Mutating a nanobody against a LytTR family regulator

The target was a LytTR family transcriptional regulator from Flavobacteriaceae, possibly just one domain of it. The site combined its N-terminal loop with a mostly helical surface and a short strand. All structures and binding effects here were computed rather than measured, so they may be mistaken.

Target sequence: MLNLKQQKPKLNKICLATSDGFDFIEVNKILYCKAEGSYTEFVINNSEKLLVSKHLKEYENLLLEQDFMRVHNSYLINLKEVKKYVKSDGGYIIMNNGDIVSVTRSKKEDFIKVMSYLTN

Starting nanobody: QVQLQESGGGLVQAGGSLRLSCAASGRTFSLLGMGWFRQAPGKEREFVAAVSRTGGYTYNADSVKGRFTISRDNAKNTVSLQMNSLKPEDTAVYYCAAFFLLHNGRAVLLYWGQGTQVTVSS

Predicted complex (target, then binder):
């Protein structure tokens, strides 16, 4: 593992354009994002989901800088909100809210390795 | 998965320049940071330079600061290392690497190239 000495700036909030207007959401409260066709569903803590009329790819660059990882064509997850990886049944991820997230076969080894180095 | 192939190594006299290139294959090049490492005979592999996914941040080992410049072209899926003012102690096998960069600056090395030899004669 390499430790690059310069820490990147934190992003505290993200602006999401919803049908009701603009929601300003703390990045650390986002558990994961799910692709829903041309929309993106943001799953926020235990009780809130926001549907945004932009593709998941549009948020990927921003959130990858904030310890999010694309583990499936449909899922971009907050690595700090992963509860468990279950090896059985082809392998899947359980998020802190209990939701089950699929991981693409080609991403399983990468995900496991990244999680093994995610500390503190 | 990502496959990495280095090119551009060779023999050069001290004070000279070389440009290394690393071609990446696979669909996720733009999602990973890229870097260069080197290993001289009898020594451990050491970090040389790295660049973030978007190219917005670059990092250099102290031993090469001011002499080596890393850059990437996400449209061409390539990363390059321009090496100027080369010294005999820069002689090594240079490896391209891909990594996932955590926000706290820790880089998780995921993929390695096969290496290209750089030899700097005095």
């Amino acid at each position: 593992m390499l430790n690059l000495k310069q820490q990147k700036p934190k992003l505290n909030k993200i602006c999401l354009a919803t049908s009701d207007g603009f929601d300003f959401i703390e990045v650390n409260k986002i558990l994961y994002c799910k692709a829903e066709g041309s929309y993106t569903e943001f799953v926020i803590n235990n009780s809130e989901k926001l549907l945004v009329s932009k593709h998941l790819k549009e948020y990927e660059n921003l959130l990858l800088e904030q310890d999010f990882m694309r583990v499936h064509n449909s899922y971009l997850i907050n690595l700090k909100e992963v509860k468990k990886y279950v090896k059985s049944d082809g392998g899947y991820i359980i998020m802190n809210n209990g939701d089950i997230v699929s991981v693409t076969r080609s991403k399983k080894e990468d995900f496991i390795k990244v999680m093994s180095y995610l500390t503190n | 998965q990502v496959q990495l192939q280095e090119s551009g190594g060779g023999l050069v006299q001290a004070g000279g320049s070389l440009r290394l290139s690393c071609a990446a294959s696979g669909r996720t090049f733009s999602l990973l940071g890229m870097g260069w490492f080197r290993q001289a005979p009898g020594k451990e592999r050491e970090f040389v330079a790295a660049v973030s996914r978007t190219g917005g941040y670059t990092y250099n080992a102290d031993s090469v600061k001011g002499r080596f410049t890393i850059s990437r072209d996400n449209a061409k899926n390539t990363v390059s290392l321009q090496m100027n003012s080369l010294k005999p102690e820069d002689t090594a096998v240079y490896y391209c690497a891909a990594f996932f960069l955590l926000h706290n600056g820790r880089a998780v090395l995921l993929y390695w190239g096969q290496g290209t030899q750089v030899t700097v004669s005095s």

Numbering runs sequentially along each chain, without an antibody scheme. Residues belong to the nanobody unless marked as the target's.

The first mutant was p.Tyr57Arg in CDR2, where the tyrosine rested against target Lys8. It was predicted to roughly keep its affinity, and the starting design remained the current lead. The arginine only grazed target Gln7 and Lys8, suggesting that the ring had contributed little.

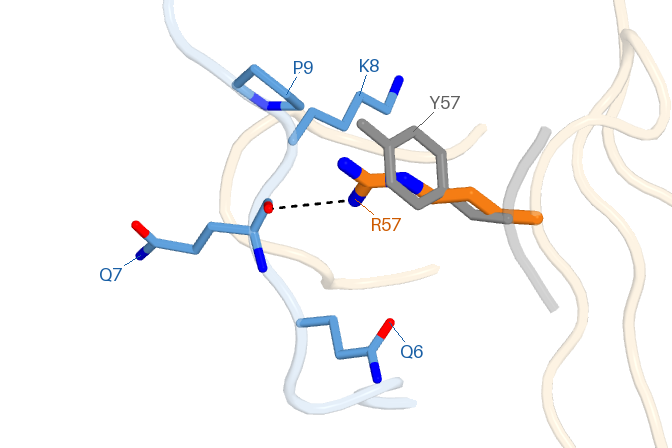
The p.Tyr57Arg site, with the old side chain gray, the new one orange, and target Gln6, Gln7, Lys8 and Pro9 blue. These views use one predicted model apiece and draw its polar contacts as dashes; only those that persist from model to model count as bonds in the text.

Next, p.Leu31His came with p.Leu109Asn. Leu31 in CDR1 touched target Glu60 and Leu64, while the backbone of Leu109 in CDR3 hydrogen-bonded to target Lys113. Predicted binding went up, and this became the current lead. His31 hydrogen-bonded to target Glu60 and lay against target Leu64 and Arg70, Asn109 kept the backbone bond, and Leu101 reached target Leu4. A polar partner for the glutamate plausibly helped, although neither mutation was tested alone.

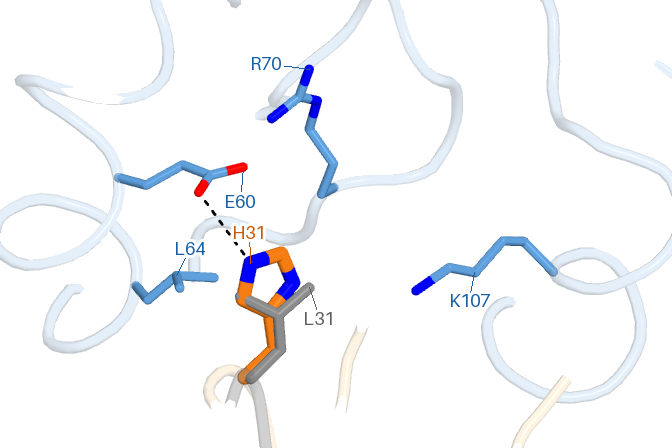
The p.Leu31His site with target Glu60, Leu64, Arg70 and Lys107.

In CDR3, p.Gly105Val was paired with p.Tyr111Trp. Gly105 bonded backbone to backbone with target Leu4, and Tyr111 hydrogen-bonded to target Asp110. Predicted affinity fell sharply, and the pair was dropped. No reliable binding pose emerged. Valine may have crowded the backbone pairing, and tryptophan lacks the tyrosine hydroxyl, but these effects could not be separated.

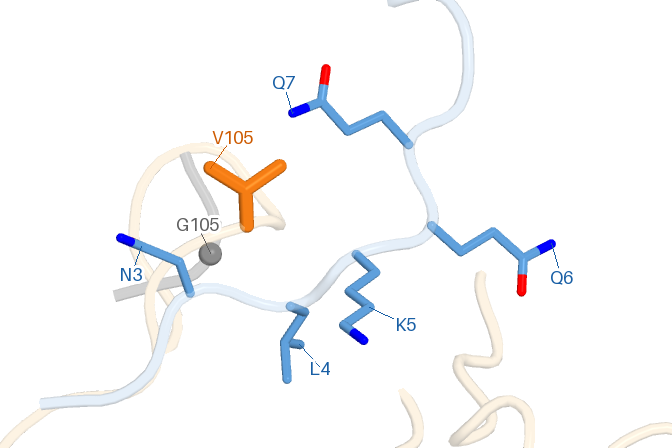
The p.Gly105Val site along target Asn3 to Gln7.

The single mutation p.Gly105Ala added just a methyl group to that glycine opposite target Leu4. Grafting it onto the current lead greatly loosened the modelled grip, and it was discarded. The complex could not be placed with confidence. The position probably needed glycine's small size or its unusual range of backbone angles.

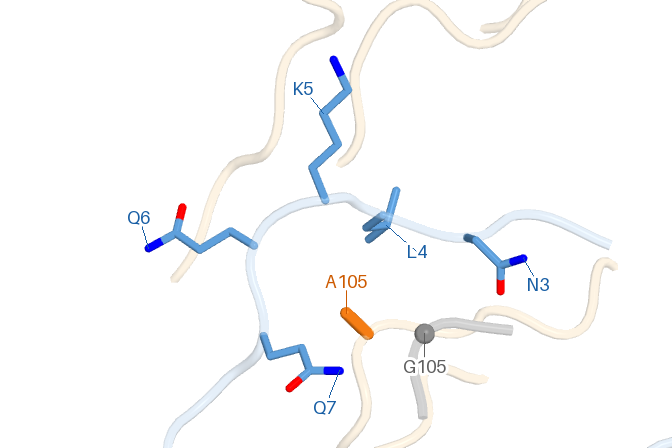
The p.Gly105Ala site along target Asn3 to Gln7.

Another mutant combined p.Tyr59Pro and p.Arg106Ser. Tyr59 in CDR2 touched target Leu4, while Arg106 in CDR3 lay against target Met1 and Tyr117, bonding to the latter's backbone. Mutant and current lead were predicted to bind about equally, so the lead stayed. Pro59 still touched target Leu4, and Ser106 hydrogen-bonded to target Tyr117. Arg27 gained a salt bridge to target Asp110 while Val108 and Asn109 lost target Lys113, so gains and losses may have cancelled.

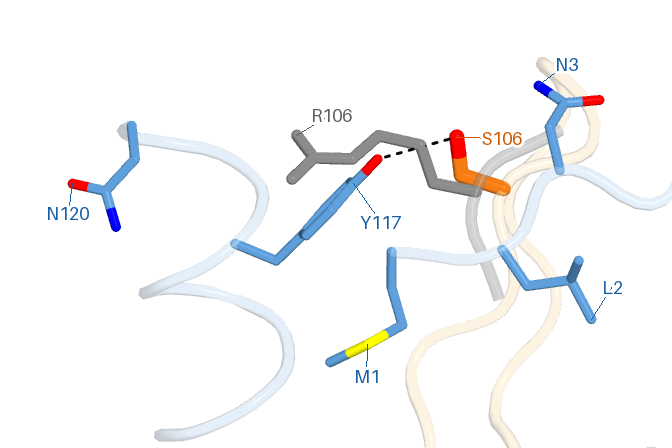
The p.Arg106Ser site with target Met1, Leu2, Asn3 and Tyr117.

The mutation p.Ala107Arg replaced a CDR3 alanine that nestled against target Leu2 and Leu4 and paired with the former's backbone. The computed result was likely looser binding, and it was not kept. Arg107 found no stable contact, the pose shifted, and Phe47 and Tyr59 lost target Leu2 and Leu4, respectively. A long, charged side chain apparently suited these leucines poorly.

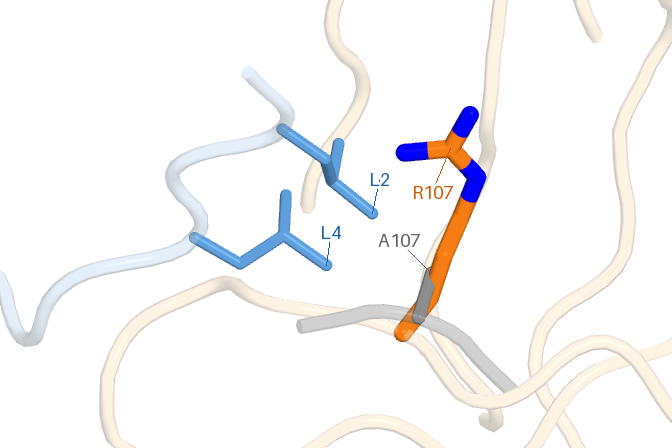
The p.Ala107Arg site with target Leu2 and Leu4.

Then came p.Ala50Leu with p.Asn104Phe. Ala50 in CDR2 touched target Leu4, and Asn104 in CDR3 brushed target Asn3. This mutant was predicted to lose much of its affinity and was set aside. Added bulk may have crowded the target's N-terminal loop, but there was no dependable pose to show it.

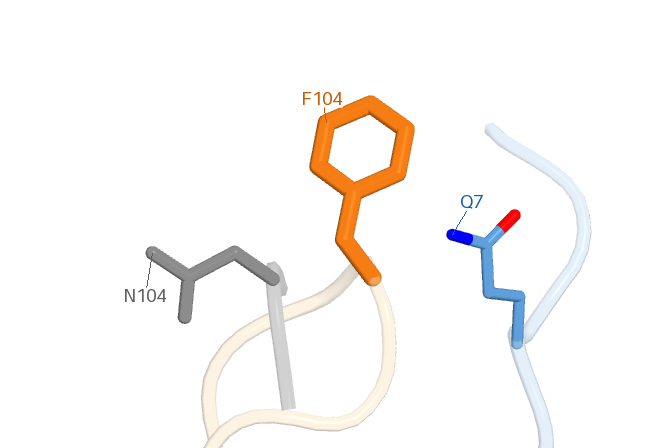
The p.Asn104Phe site with target Gln7.

In CDR3, p.Leu110Thr changed a leucine lying against target Asp110 and Lys113. Predicted binding went down steeply, so leucine stayed. The mutant had no convincing pose. Leucine can cover the carbon portions of charged side chains, which the shorter, more polar threonine probably did less well.

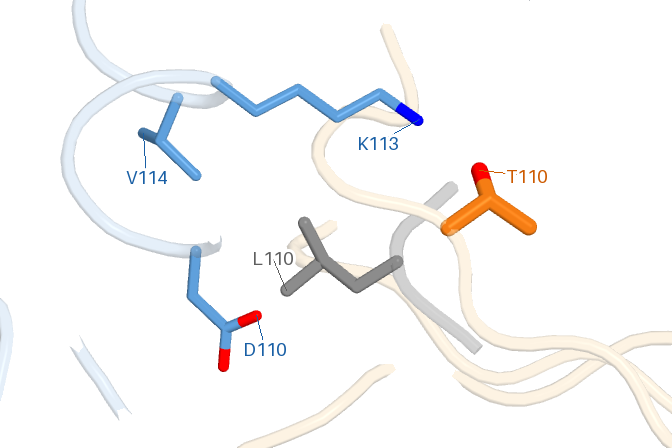
The p.Leu110Thr mutant laid onto the earlier design's pose, with target Asp110, Lys113 and Val114.

Also in CDR3, p.His103Arg replaced a histidine that touched target Lys8 and bonded through its backbone to target Asp67. Predicted affinity went up, making this the current lead. Arg103 kept that bond, hydrogen-bonded to the backbone of target Lys8 and Pro9, and lay along target Lys10, Glu65, Gln66 and Asp67. Its reach and hydrogen-bond donors seemingly outweighed the nearby positive charge of target Lys80.

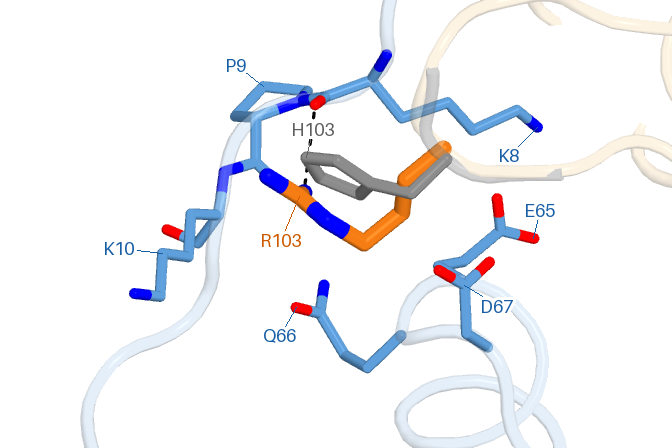
The p.His103Arg site with target Lys8 to Lys10 and Glu65 to Asp67.

The pair p.Thr58Asn and p.Gly105Arg altered a CDR2 threonine with no lasting target contact and the glycine bonded to target Leu4. Adding them loosened the predicted grip considerably, and neither was retained. Asn58 stayed uninvolved. Arg105 touched target Leu4 and Lys5 without the backbone bond, and Arg53 lost its salt bridge to target Glu65. Given the alanine result, losing glycine was the likelier cause.

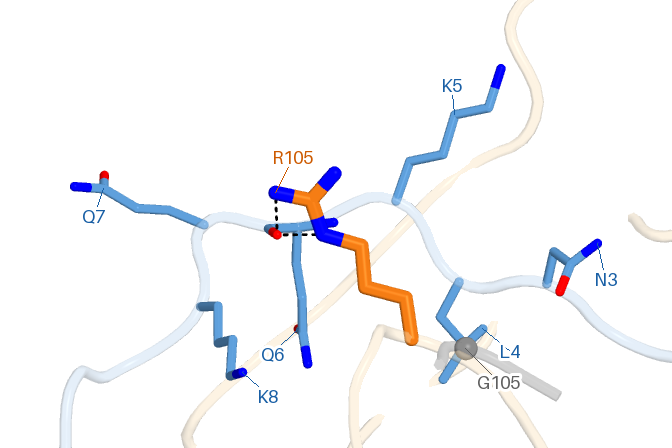
The p.Gly105Arg site along target Asn3 to Lys8.

Next, p.Ala50Met accompanied p.Arg103Lys. Ala50 now only skimmed target Leu4, while Arg103 held the backbone of target Lys8 and Pro9. The mutant was expected to bind more weakly than the current lead, which stood. Met50 contacted target Leu4, but Phe99 lost it. Lys103 bonded to target Gln66 instead of target Lys8 and Pro9. Charge alone may not have replaced arginine's branched head, though methionine could also have been responsible.

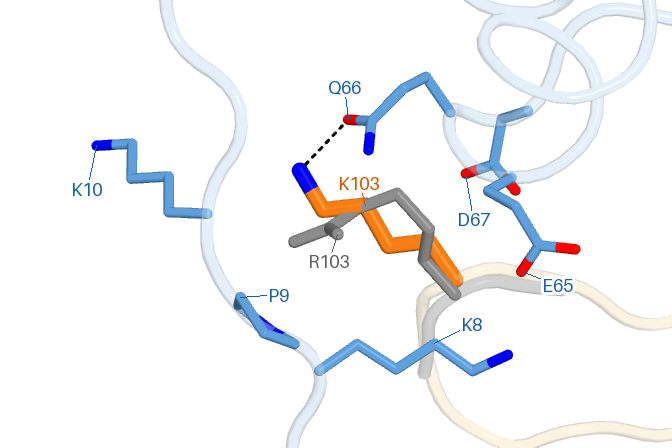
The p.Arg103Lys site with target Lys8 to Lys10 and Glu65 to Asp67.

Another mutant carried p.His31Ile and p.Leu110Tyr, changing the histidine bonded to target Glu60 and the leucine against target Asp110 and Lys113. It was computed as likely to bind far more loosely and was rejected. No trustworthy pose was found. Isoleucine's side chain cannot hydrogen-bond and tyrosine may have been too bulky, so either could have contributed.

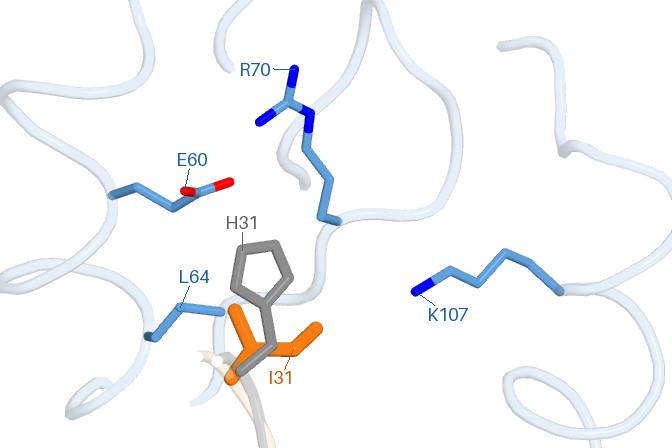
The p.His31Ile site, with the mutant laid onto the earlier design's pose, beside target Glu60, Leu64 and Arg70.

The mutations p.Tyr59His and p.Tyr111Gln replaced the tyrosines contacting target Leu4 and Asp110, respectively. The mutant roughly kept its predicted affinity, leaving the current lead in place. His59 only brushed target Leu4 and Lys5, and Gln111 made no persistent contact. Tyr57 picked up target Leu4, perhaps compensating, and neither replaced tyrosine appeared essential.

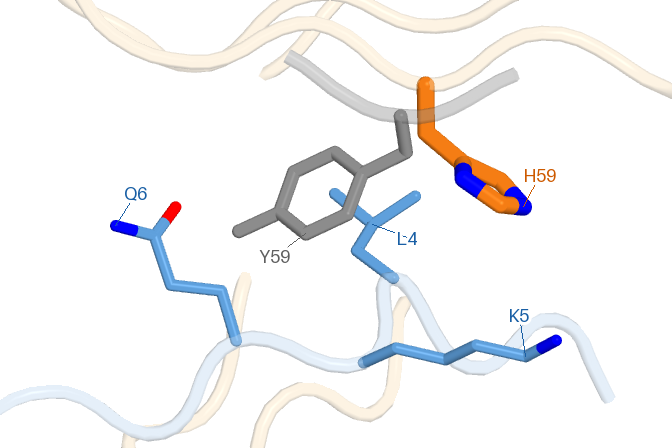
The p.Tyr59His site with target Leu4, Lys5 and Gln6.

Then p.Ala107Pro was combined with the reversion p.Asn109Leu. Ala107 sat against target Leu2 and Leu4, and the Asn109 backbone bonded to target Lys113. Predicted binding went up, and both mutations entered the current lead. Pro107, lacking an amide hydrogen, lost the backbone bond to target Leu2 but still touched both leucines. Leu109 kept its backbone bond, framework Phe37 met target Leu2, and Thr28 met target Lys107. Proline may have stiffened the loop while staying compact and nonpolar, though its effect was not isolated.

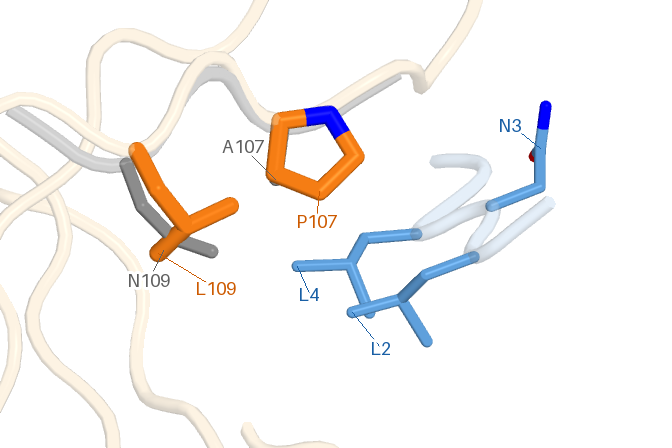
The p.Ala107Pro and p.Asn109Leu mutant with target Leu2, Asn3 and Leu4.

In CDR3, p.Phe100Ser replaced a ring seated against target Met69, Leu79 and Val114. Predicted affinity dropped heavily, and phenylalanine was retained. The mutant could not be positioned reliably. A small, polar serine presumably left this hydrophobic patch uncovered.

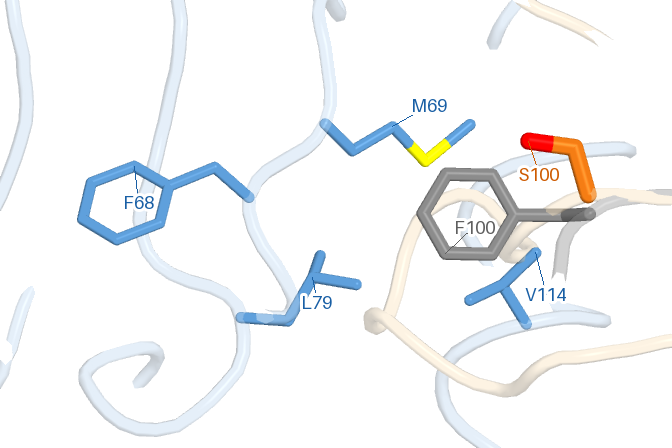
The p.Phe100Ser mutant laid onto the earlier design's pose, with target Phe68, Met69, Leu79 and Val114.

The pair p.Phe100Ile and p.Asn104Ala changed the same ring and an asparagine whose backbone now bonded to target Asn3. Grafting them on greatly weakened the modelled grip, so both were dropped. Again no credible pose emerged. Isoleucine may have lacked the ring's size and shape, although the alanine could have shared the blame.

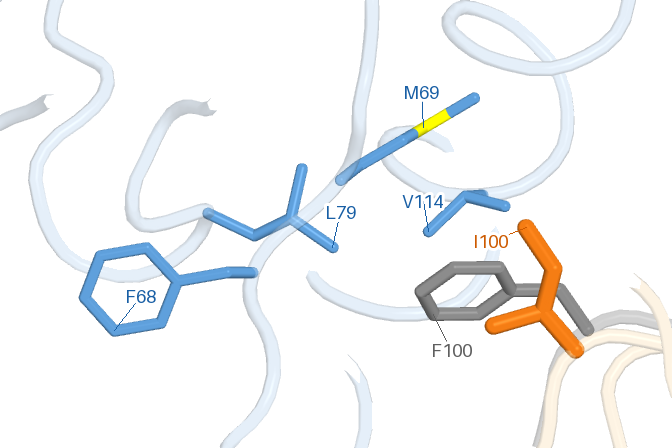
The p.Phe100Ile site with target Phe68, Met69, Leu79 and Val114.

Another mutant joined p.Tyr57Arg with p.Pro107Arg. Tyr57 touched target Lys8, and Pro107 touched target Leu2 and Leu4. It was predicted to bind far more weakly than the current lead and was not adopted. Arg57 formed a salt bridge with target Glu65, but Arg107 had no settled partner, the pose moved, and Phe37 and Phe47 lost target Leu2. The earlier single mutants pointed to Arg107 as the probable cause.

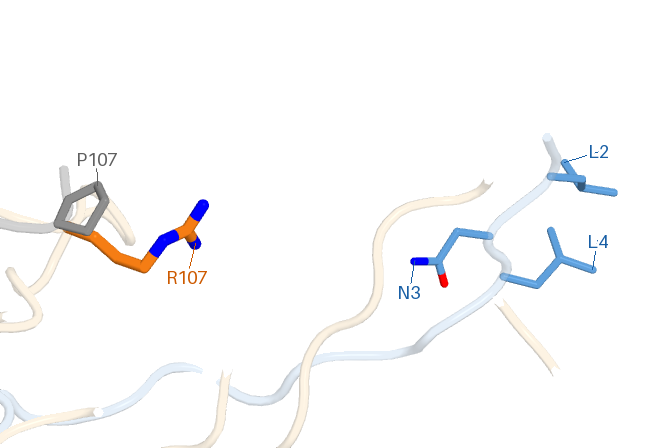
The p.Pro107Arg site with target Leu2, Asn3 and Leu4.

The best design overall carried p.Leu31His, p.His103Arg and p.Ala107Pro, with position 109 back to leucine. It had a confidently modelled interface and was predicted to bind far better than the starting nanobody.

Final sequence: QVQLQESGGGLVQAGGSLRLSCAASGRTFSHLGMGWFRQAPGKEREFVAAVSRTGGYTYNADSVKGRFTISRDNAKNTVSLQMNSLKPEDTAVYYCAAFFLLRNGRPVLLYWGQGTQVTVSS

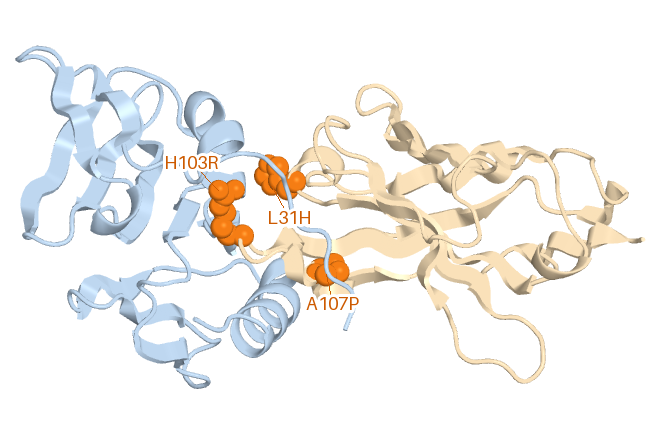
The whole final complex, with the target pale blue, the nanobody pale orange, and side chains that differ from the start as orange spheres.

For this target, the predictions favored an interface carried mainly by CDR3: aromatic Phe100 on the hydrophobic patch, Gly105 paired with the target's N-terminal backbone, and aliphatic Leu110 against target Asp110 and Lys113. They also favored a compact, nonpolar residue at 107 beside target Leu2 and Leu4, Arg103 reaching the backbone of target Lys8 and Pro9, and probably a hydrogen-bonding histidine at 31 facing target Glu60. Positions 57, 59, 106 and 111 tolerated some substitutions without predicted gain. The changes to avoid were any side chain at 105, arginine at 107, small polar residues at 100 or 110 and, less certainly, extra bulk at 50.